Scientist: The target is Gp36 of bacteriophage Mu: MAFITNNSTVLSFAEYQDVLDADQRLFEANEGLTDDVIETVLIRSTERILSQIKHSDWWRDLYIKTTVNPVLRNRSDVPDVDATRIVSRPHDFTDLCVFYAMYFYILPKIADFSKEDNAERAKIGYYQGKYQNLFDELINAGDWYDVSGNGTITGDEKYPGNYMLKRVR

The starting design is a 72-residue minibinder: SDEWEEVTLEEAIEIISEDTGLSEEKIREDIEFIGPNREINFFLPGGKKIRLLIYKKSEEDGEIRYRIRRVN

Computed backbone of the complex, before any changes:
């Protein structure tokens, strides 16, 4: 599954059909979840995932290792993640986007939390758990970001999160 | 879990932004998108979260009130 792009910019890791495939019954019961709403949610979810990567220790360490004379005086010195350099594991990034969209936007948007027994709250926890597990897997693998910009991941471009900057205690 | 604390919108945004690192503008947009009579969960490292409850007395004229707590 290729990412959705606009003018060479990655707009979304997922499309409406990916969300529908995850939970079709939810959409049958909630007509307000239109294509336009879901596509907006997926775009925002993608931006949020990229922000979460940017603020990770993994990304900071990658920047330090791969940049000549890195500057780290404040958070704005760490560059934005360039989503066009995510050249491996596209299905995993699609799944991340669907999980985030479900737990942060879609389920909260439709849930009636005035009810004592709220099944949507349980689903929120489920999708957040899947999100976090997959996010951690991607960071630990560190084999999907094209640092050099050559379109491929070579062996020397793999930066597994478990081994990049360990501190010995 | 911690007890619910009643807050203003601006107080909620500040608390969430400080804990999550998200910009205040983006948090405001999220709150507006989800709307009243909903619960928003901002997830934190270690399985923790900030839970925001938005509620409104009526659709047309109700005062919007906000409650926040941290959940482990």
């Amino acid at each position: 599954m290729a990412f959705i792009t606009n003018n060479s910019t990655v707009l979304s890791f997922a499309e409406y059909q990916d969300v529908l495939d995850a939970d079709q019954r939810l959409f049958e019961a909630n007509e307000g979840l239109t294509d336009d709403v879901i596509e907006t949610v997926l775009i925002r979810s993608t931006e949020r995932i990229l922000s979460q990567i940017k603020h990770s220790d993994w990304w900071r360490d990658l920047y330090i290792k791969t940049t000549v004379n890195p500057v780290l005086r404040n958070r704005s010195d760490v560059p934005d993640v360039d989503a066009t350099r995510i050249v491996s594991r596209p299905h995993d990034f699609t799944d991340l986007c669907v999980f985030y969209a479900m737990y942060f936007y879609i389920l909260p948007k439709i849930a009636d939390f005035s009810k004592e027994d709220n099944a949507e709250r349980a689903k929120i926890g489920y999708y957040q758990g899947k999100y976090q597990n997959l996010f951690d897997e991607l960071i630990n693998a560190g084999d999907w970001y094209d640092v050099s910009g050559n379109g491929t991941i070579t062996g020397d471009e793999k930066y597994p999160g478990n081994y990049m900057l360990k501190r010995v205690r | 879990s911690d007890e619910w604390e009643e807050v203003t919108l601006e107080e909620a945004i500040e608390i969430i932004s400080e804990d999550t690192g998200l910009s205040e503008e983006k948090i405001r947009e999220d709150i507006e998108f989800i709307g009243p009579n909903r619960e928003i969960n901002f997830f934190l490292p270690g399985g923790k979260k900030i839970r925001l409850l938005i509620y409104k007395k009526s659709e047309e004229d109700g005062e919007i009130r906000y409650r926040i707590r941290r959940v482990n």

What does the site look like?

Colleague: It is mostly helical, with the target's basic Arg44, Arg48 and Lys109 near its aromatic Tyr103, Phe104 and Tyr105. The binder meets it chiefly through its second helix and first strand. Every structure and change in binding here is predicted rather than measured.

Scientist: What does F42L, in the first strand, do?

Colleague: It underperforms the starting design by a wide margin in silico. The binder's Phe42 rests against the target's Phe104, whereas the leucine design has no reliably predicted placement. A smaller, nonaromatic side chain probably cannot replace that ring packing.

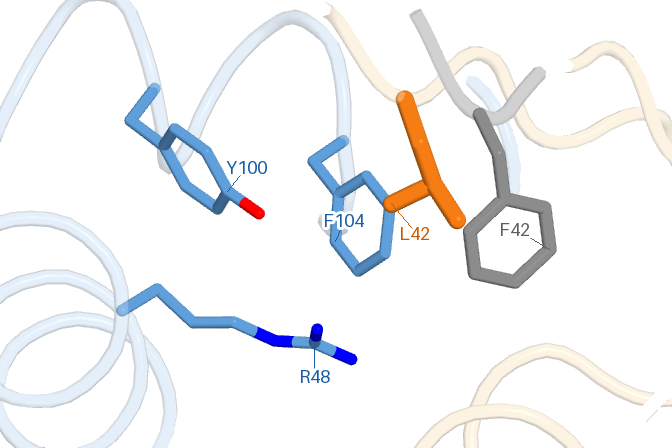
F42L near target Arg48, Tyr100 and Phe104, with the old side chain gray, the new one orange and target residues blue. The close-ups each come from a single predicted structure, whose polar contacts are dashed; a bond that most other predictions lack is treated as absent in the text.

Scientist: And D30W, in the second helix?

Colleague: That also falls far short of the start. The binder's Asp30 forms salt bridges with target Arg44 and Arg48, touches Phe104 and hydrogen-bonds to Tyr105. With tryptophan, no dependable complex emerges, plausibly because a bulky neutral ring cannot supply those charge pairs.

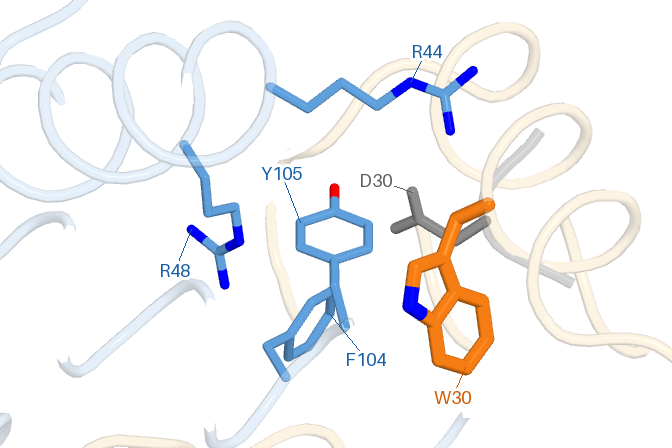
D30W beside target Arg44, Arg48, Phe104 and Tyr105.

Scientist: What about R38F with F43H, both in the first strand?

Colleague: The pair heavily underperforms the start, and its placement is uncertain. The binder's Arg38 normally hydrogen-bonds to the backbone of target Lys109, which a phenylalanine side chain cannot do. Histidine puts a more polar ring where binder Phe43 meets target Tyr103 and Gln128. Either substitution could be responsible.

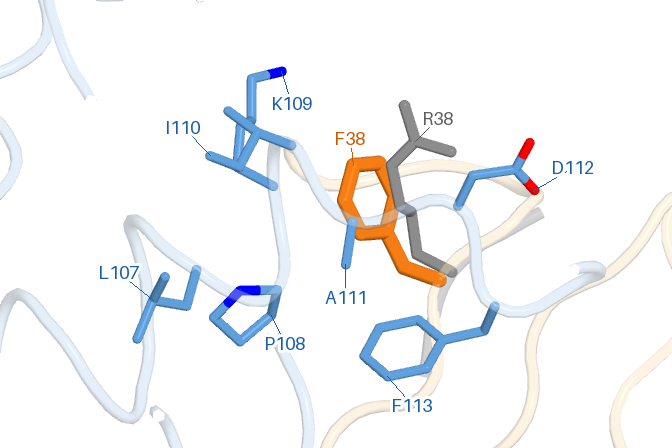
R38F, overlaid on the earlier design's pose, near target Pro108, Lys109 and Ala111.

Scientist: How do E29W in the second helix and E39L in the first strand fare together?

Colleague: They too greatly underperform the start in silico, with no trustworthy arrangement. The binder gives up the acids that pair Glu29 with target Arg44 and Glu39 with target Arg121. Lost charge or added bulk might matter, but the substitutions cannot be judged separately.

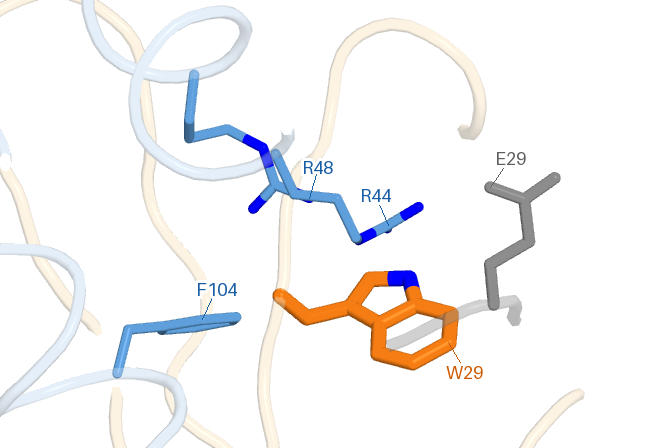
E29W, superimposed on the earlier design's pose, near target Arg44, Arg48 and Phe104.

Scientist: What happens with K26M, in the second helix?

Colleague: It outperforms the start in silico and becomes the best design so far. The binder's Lys26 pairs with target Glu47 but sits near the positive Arg44. Methionine lies against target Glu47 and Arg48, and the backbone hydrogen bond moves from Arg44 to Arg48. Trading repulsion for packing probably helps. Elsewhere, binder Glu29 switches its salt bridge to target Arg48, and binder Asp30 loses its bridge to target Arg44.

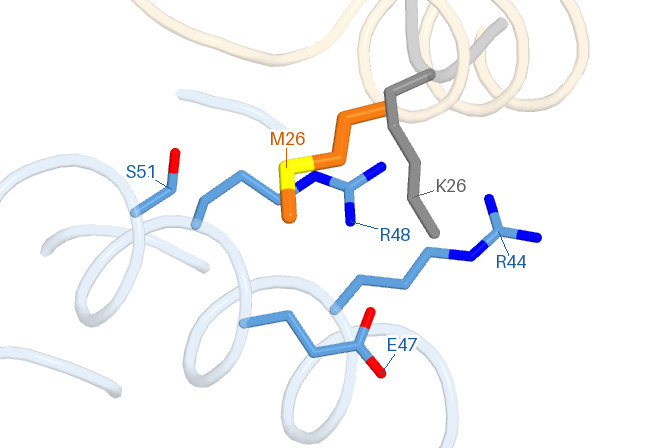
K26M among target Arg44, Glu47, Arg48 and Ser51.

Scientist: With Met26 kept, what does E18D in the first helix do?

Colleague: It roughly ties with the best design so far. The backbone hydrogen bond between binder Glu18 and target Arg75 disappears, and the shorter aspartate has no lasting contact, so that bond seems dispensable.

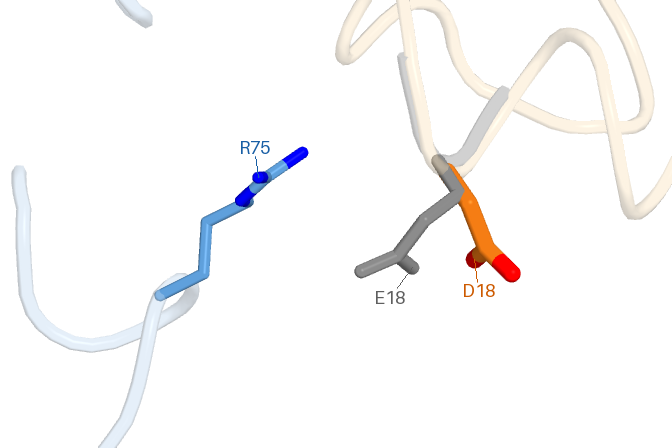
E18D with target Arg75.

Scientist: And L22V, in the loop between the helices?

Colleague: It underperforms in silico, so leucine stays. The binder's Leu22 leans on target Arg48, while valine only grazes Ser51. Binder Glu29 also loses its bridge to that arginine. Valine may be too short to reach.

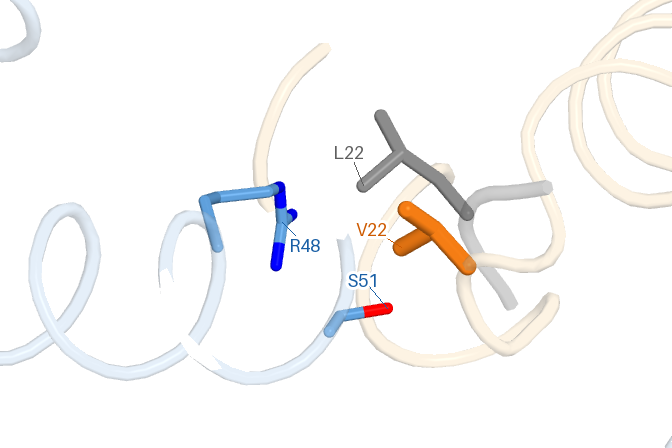
L22V near target Arg48 and Ser51.

Scientist: What about F43L, in the first strand?

Colleague: This one outperforms the best design so far in silico and is carried forward with Met26. The binder's Leu43 retains phenylalanine's contacts with target Tyr103 and Gln128 and adds Tyr131. Its branched shape may fit that patch better than a flat ring, despite a couple of contacts lost elsewhere.

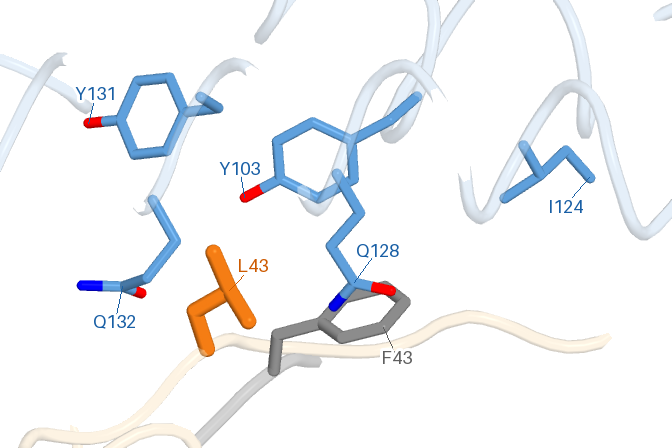
F43L against target Tyr103, Gln128 and Tyr131.

Scientist: And L43K at the same position?

Colleague: Lysine underperforms leucine by a large margin. It keeps target Tyr131 but exchanges Tyr103 and Gln128 for Gln52, Gln132 and Phe135. Placing a charge in this aromatic patch is probably costly, and binder Leu43 remains.

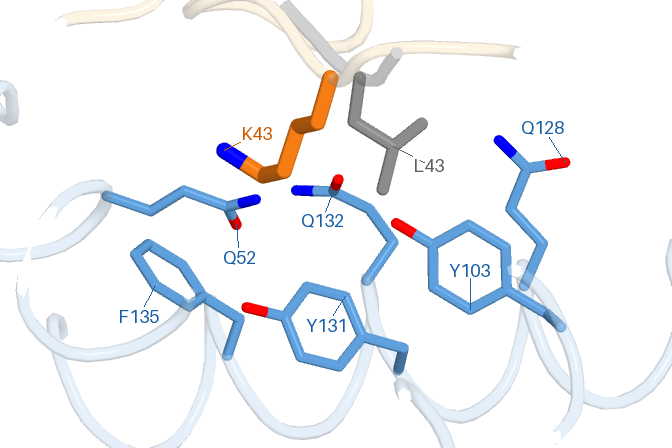
L43K among target Gln52, Tyr103, Tyr131, Gln132 and Phe135.

Scientist: Back in the loop, how does L22Y do?

Colleague: It comes out about level with the best design so far and is not kept. Like leucine, tyrosine lies against target Arg48, and it adds contact with Ser51 and a hydrogen bond to Tyr100. Reaching the arginine seems to matter more than these extras.

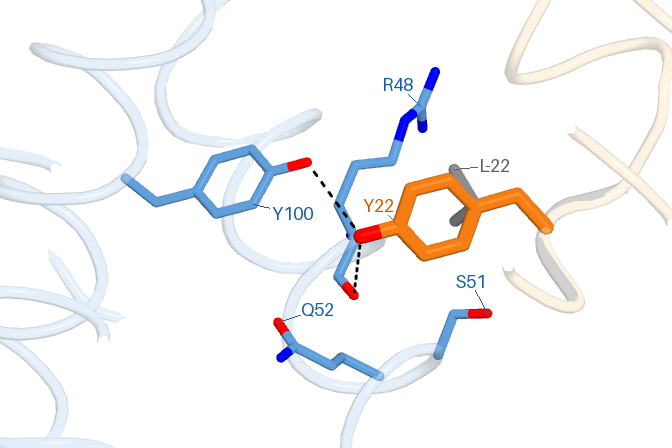
L22Y beside target Arg48, Ser51 and Tyr100.

Scientist: What does M26E do in the second helix?

Colleague: It sharply underperforms in silico. Glutamate preserves methionine's packing and backbone hydrogen bond with target Arg48 and even adds a salt bridge to it, so the contacts do not explain the drop. One possibility is the cost of stripping water from another acid near binder Glu29 and Asp30.

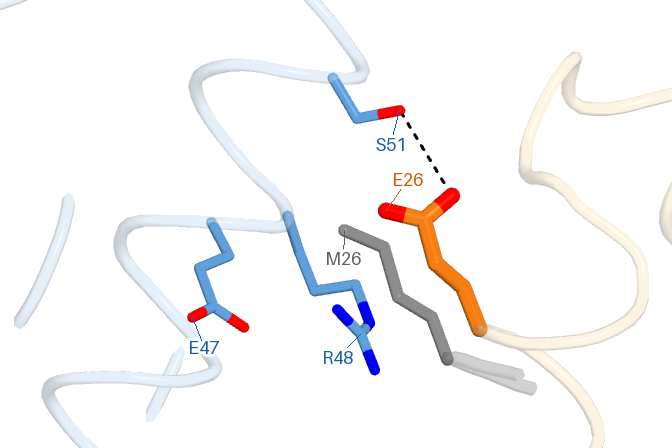
M26E near target Glu47, Arg48 and Ser51.

Scientist: And D30Q, a turn further along?

Colleague: That design trails the best so far by a long way and has no convincing predicted placement. Glutamine can hydrogen-bond, but it is longer and neutral. As with tryptophan, the likely loss is the binder's compact acid, which engages target Arg48 and Tyr105 together.

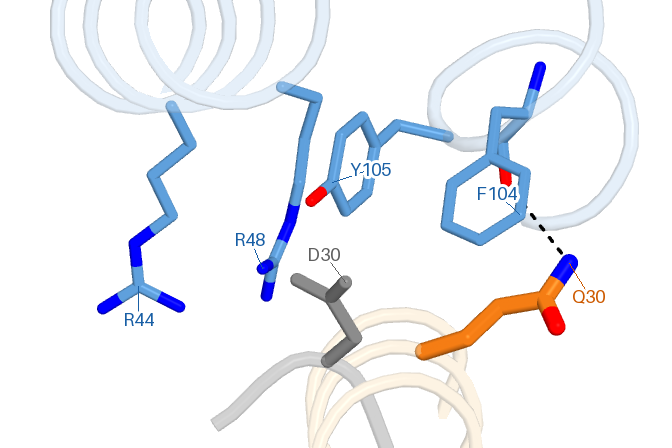
D30Q beside target Arg44, Arg48, Phe104 and Tyr105.

Scientist: How about M26R?

Colleague: Arginine underperforms methionine in silico. Like the original lysine, it pairs with target Glu47 while approaching the positive Arg44, and it gives up methionine's contacts with Arg48. Methionine stays, and its advantage over all three charged residues suggests that this position prefers a neutral side chain.

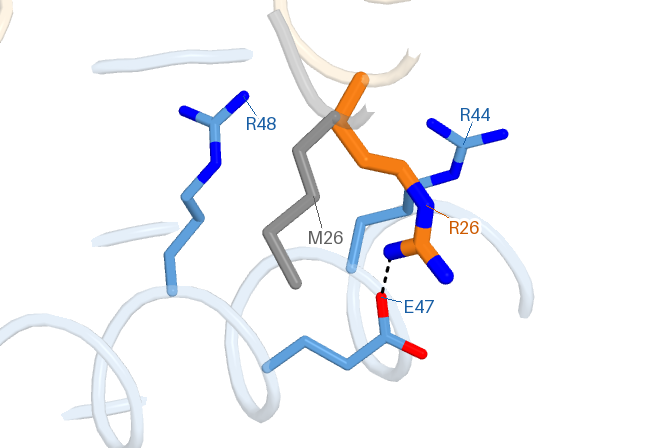
M26R among target Arg44, Glu47 and Arg48.

Scientist: What if L22Y comes with K49G, in the second strand?

Colleague: The combination underperforms the best design so far. Binder Tyr22 again reaches target Arg48, Ser51 and Tyr100, now with Gln52 too. Glycine removes binder Lys49's faint contact with target Gln128, and binder Glu39 loses its bridge to target Arg121. Since L22Y alone makes little difference, K49G is the likelier cause, perhaps because glycine loosens the strand.

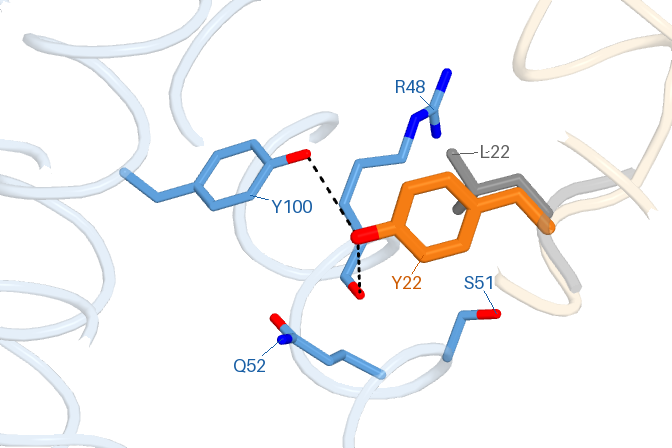
L22Y near target Arg48, Ser51, Gln52 and Tyr100.

Scientist: What about N37D with I40M, in the first strand?

Colleague: Together they outperform the best design so far in silico, and both are kept. Binder Asn37 has no persistent contact, while aspartate brushes target Ala111 and Phe113. Binder Met40 meets target Phe104, as isoleucine does. Nearby, binder Arg38 gains a hydrogen bond to the backbone of target Ala111, and binder Glu39 settles against target Phe113. The strand may sit better along that target loop, though neither substitution can take the credit alone.

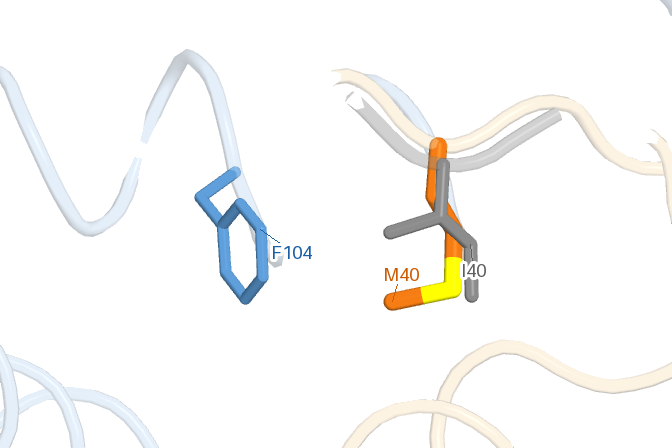
I40M against target Phe104.

Scientist: And E29R, in the second helix?

Colleague: Predicted binding is essentially unchanged, so glutamate stays. Arginine trades the bridge to target Arg48 for one to Glu47 and lies against the like-charged Arg44, while binder Asp30 regains its bridge to target Arg44. These changes may offset each other.

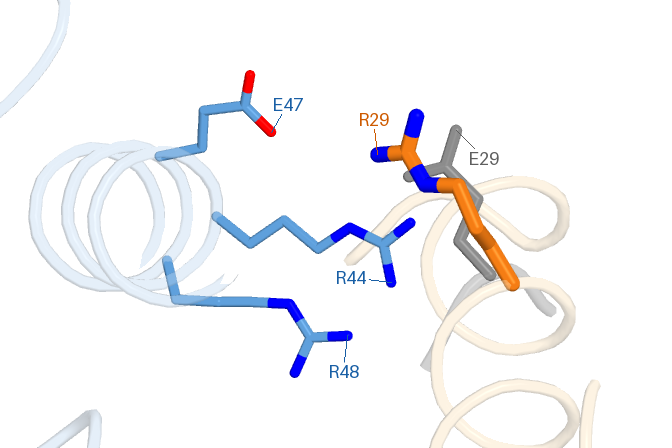
E29R among target Arg44, Glu47 and Arg48.

Scientist: Which design is best overall?

Colleague: The one with K26M, N37D, I40M and F43L. It far outperforms the start in silico, with a confidently predicted interface. Its sequence is: SDEWEEVTLEEAIEIISEDTGLSEEMIREDIEFIGPDREMNFLLPGGKKIRLLIYKKSEEDGEIRYRIRRVN

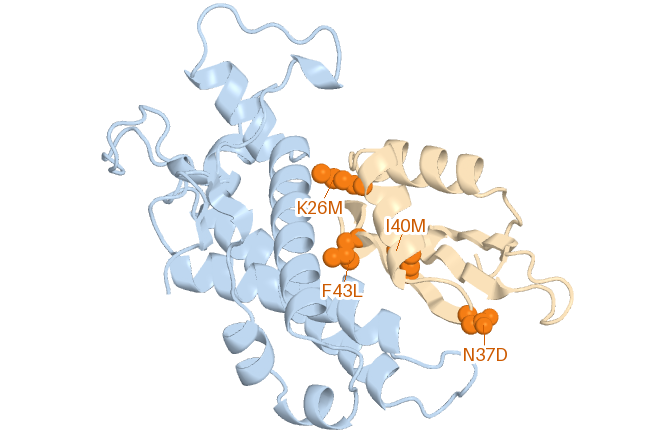
The whole final complex, with the target pale blue, the binder pale orange and side chains that differ from the start as orange spheres.

Scientist: So what does this target want from a binder?

Colleague: Around target Arg48, the predictions favor a short acid at binder position 30, neutral methionine at 26, and enough reach at 22, from leucine or tyrosine. They favor the binder's aromatic Phe42 against target Phe104, and its aliphatic Leu43 against target Tyr103 and Tyr131. Binder Asp37 and Met40 are favored as a pair, with Arg38 bonding to the target's backbone. Binder Phe33 and Ile34 add hydrophobic packing around target Tyr105, though no substitution tests them. Binder positions 18 and 29 appear more tolerant.

The predictions argue against a charge at binder position 26 or 43, replacing Asp30, shrinking Leu22 or Phe42, and probably glycine at 49. An extra salt bridge or hydrogen bond does not by itself mean better predicted binding.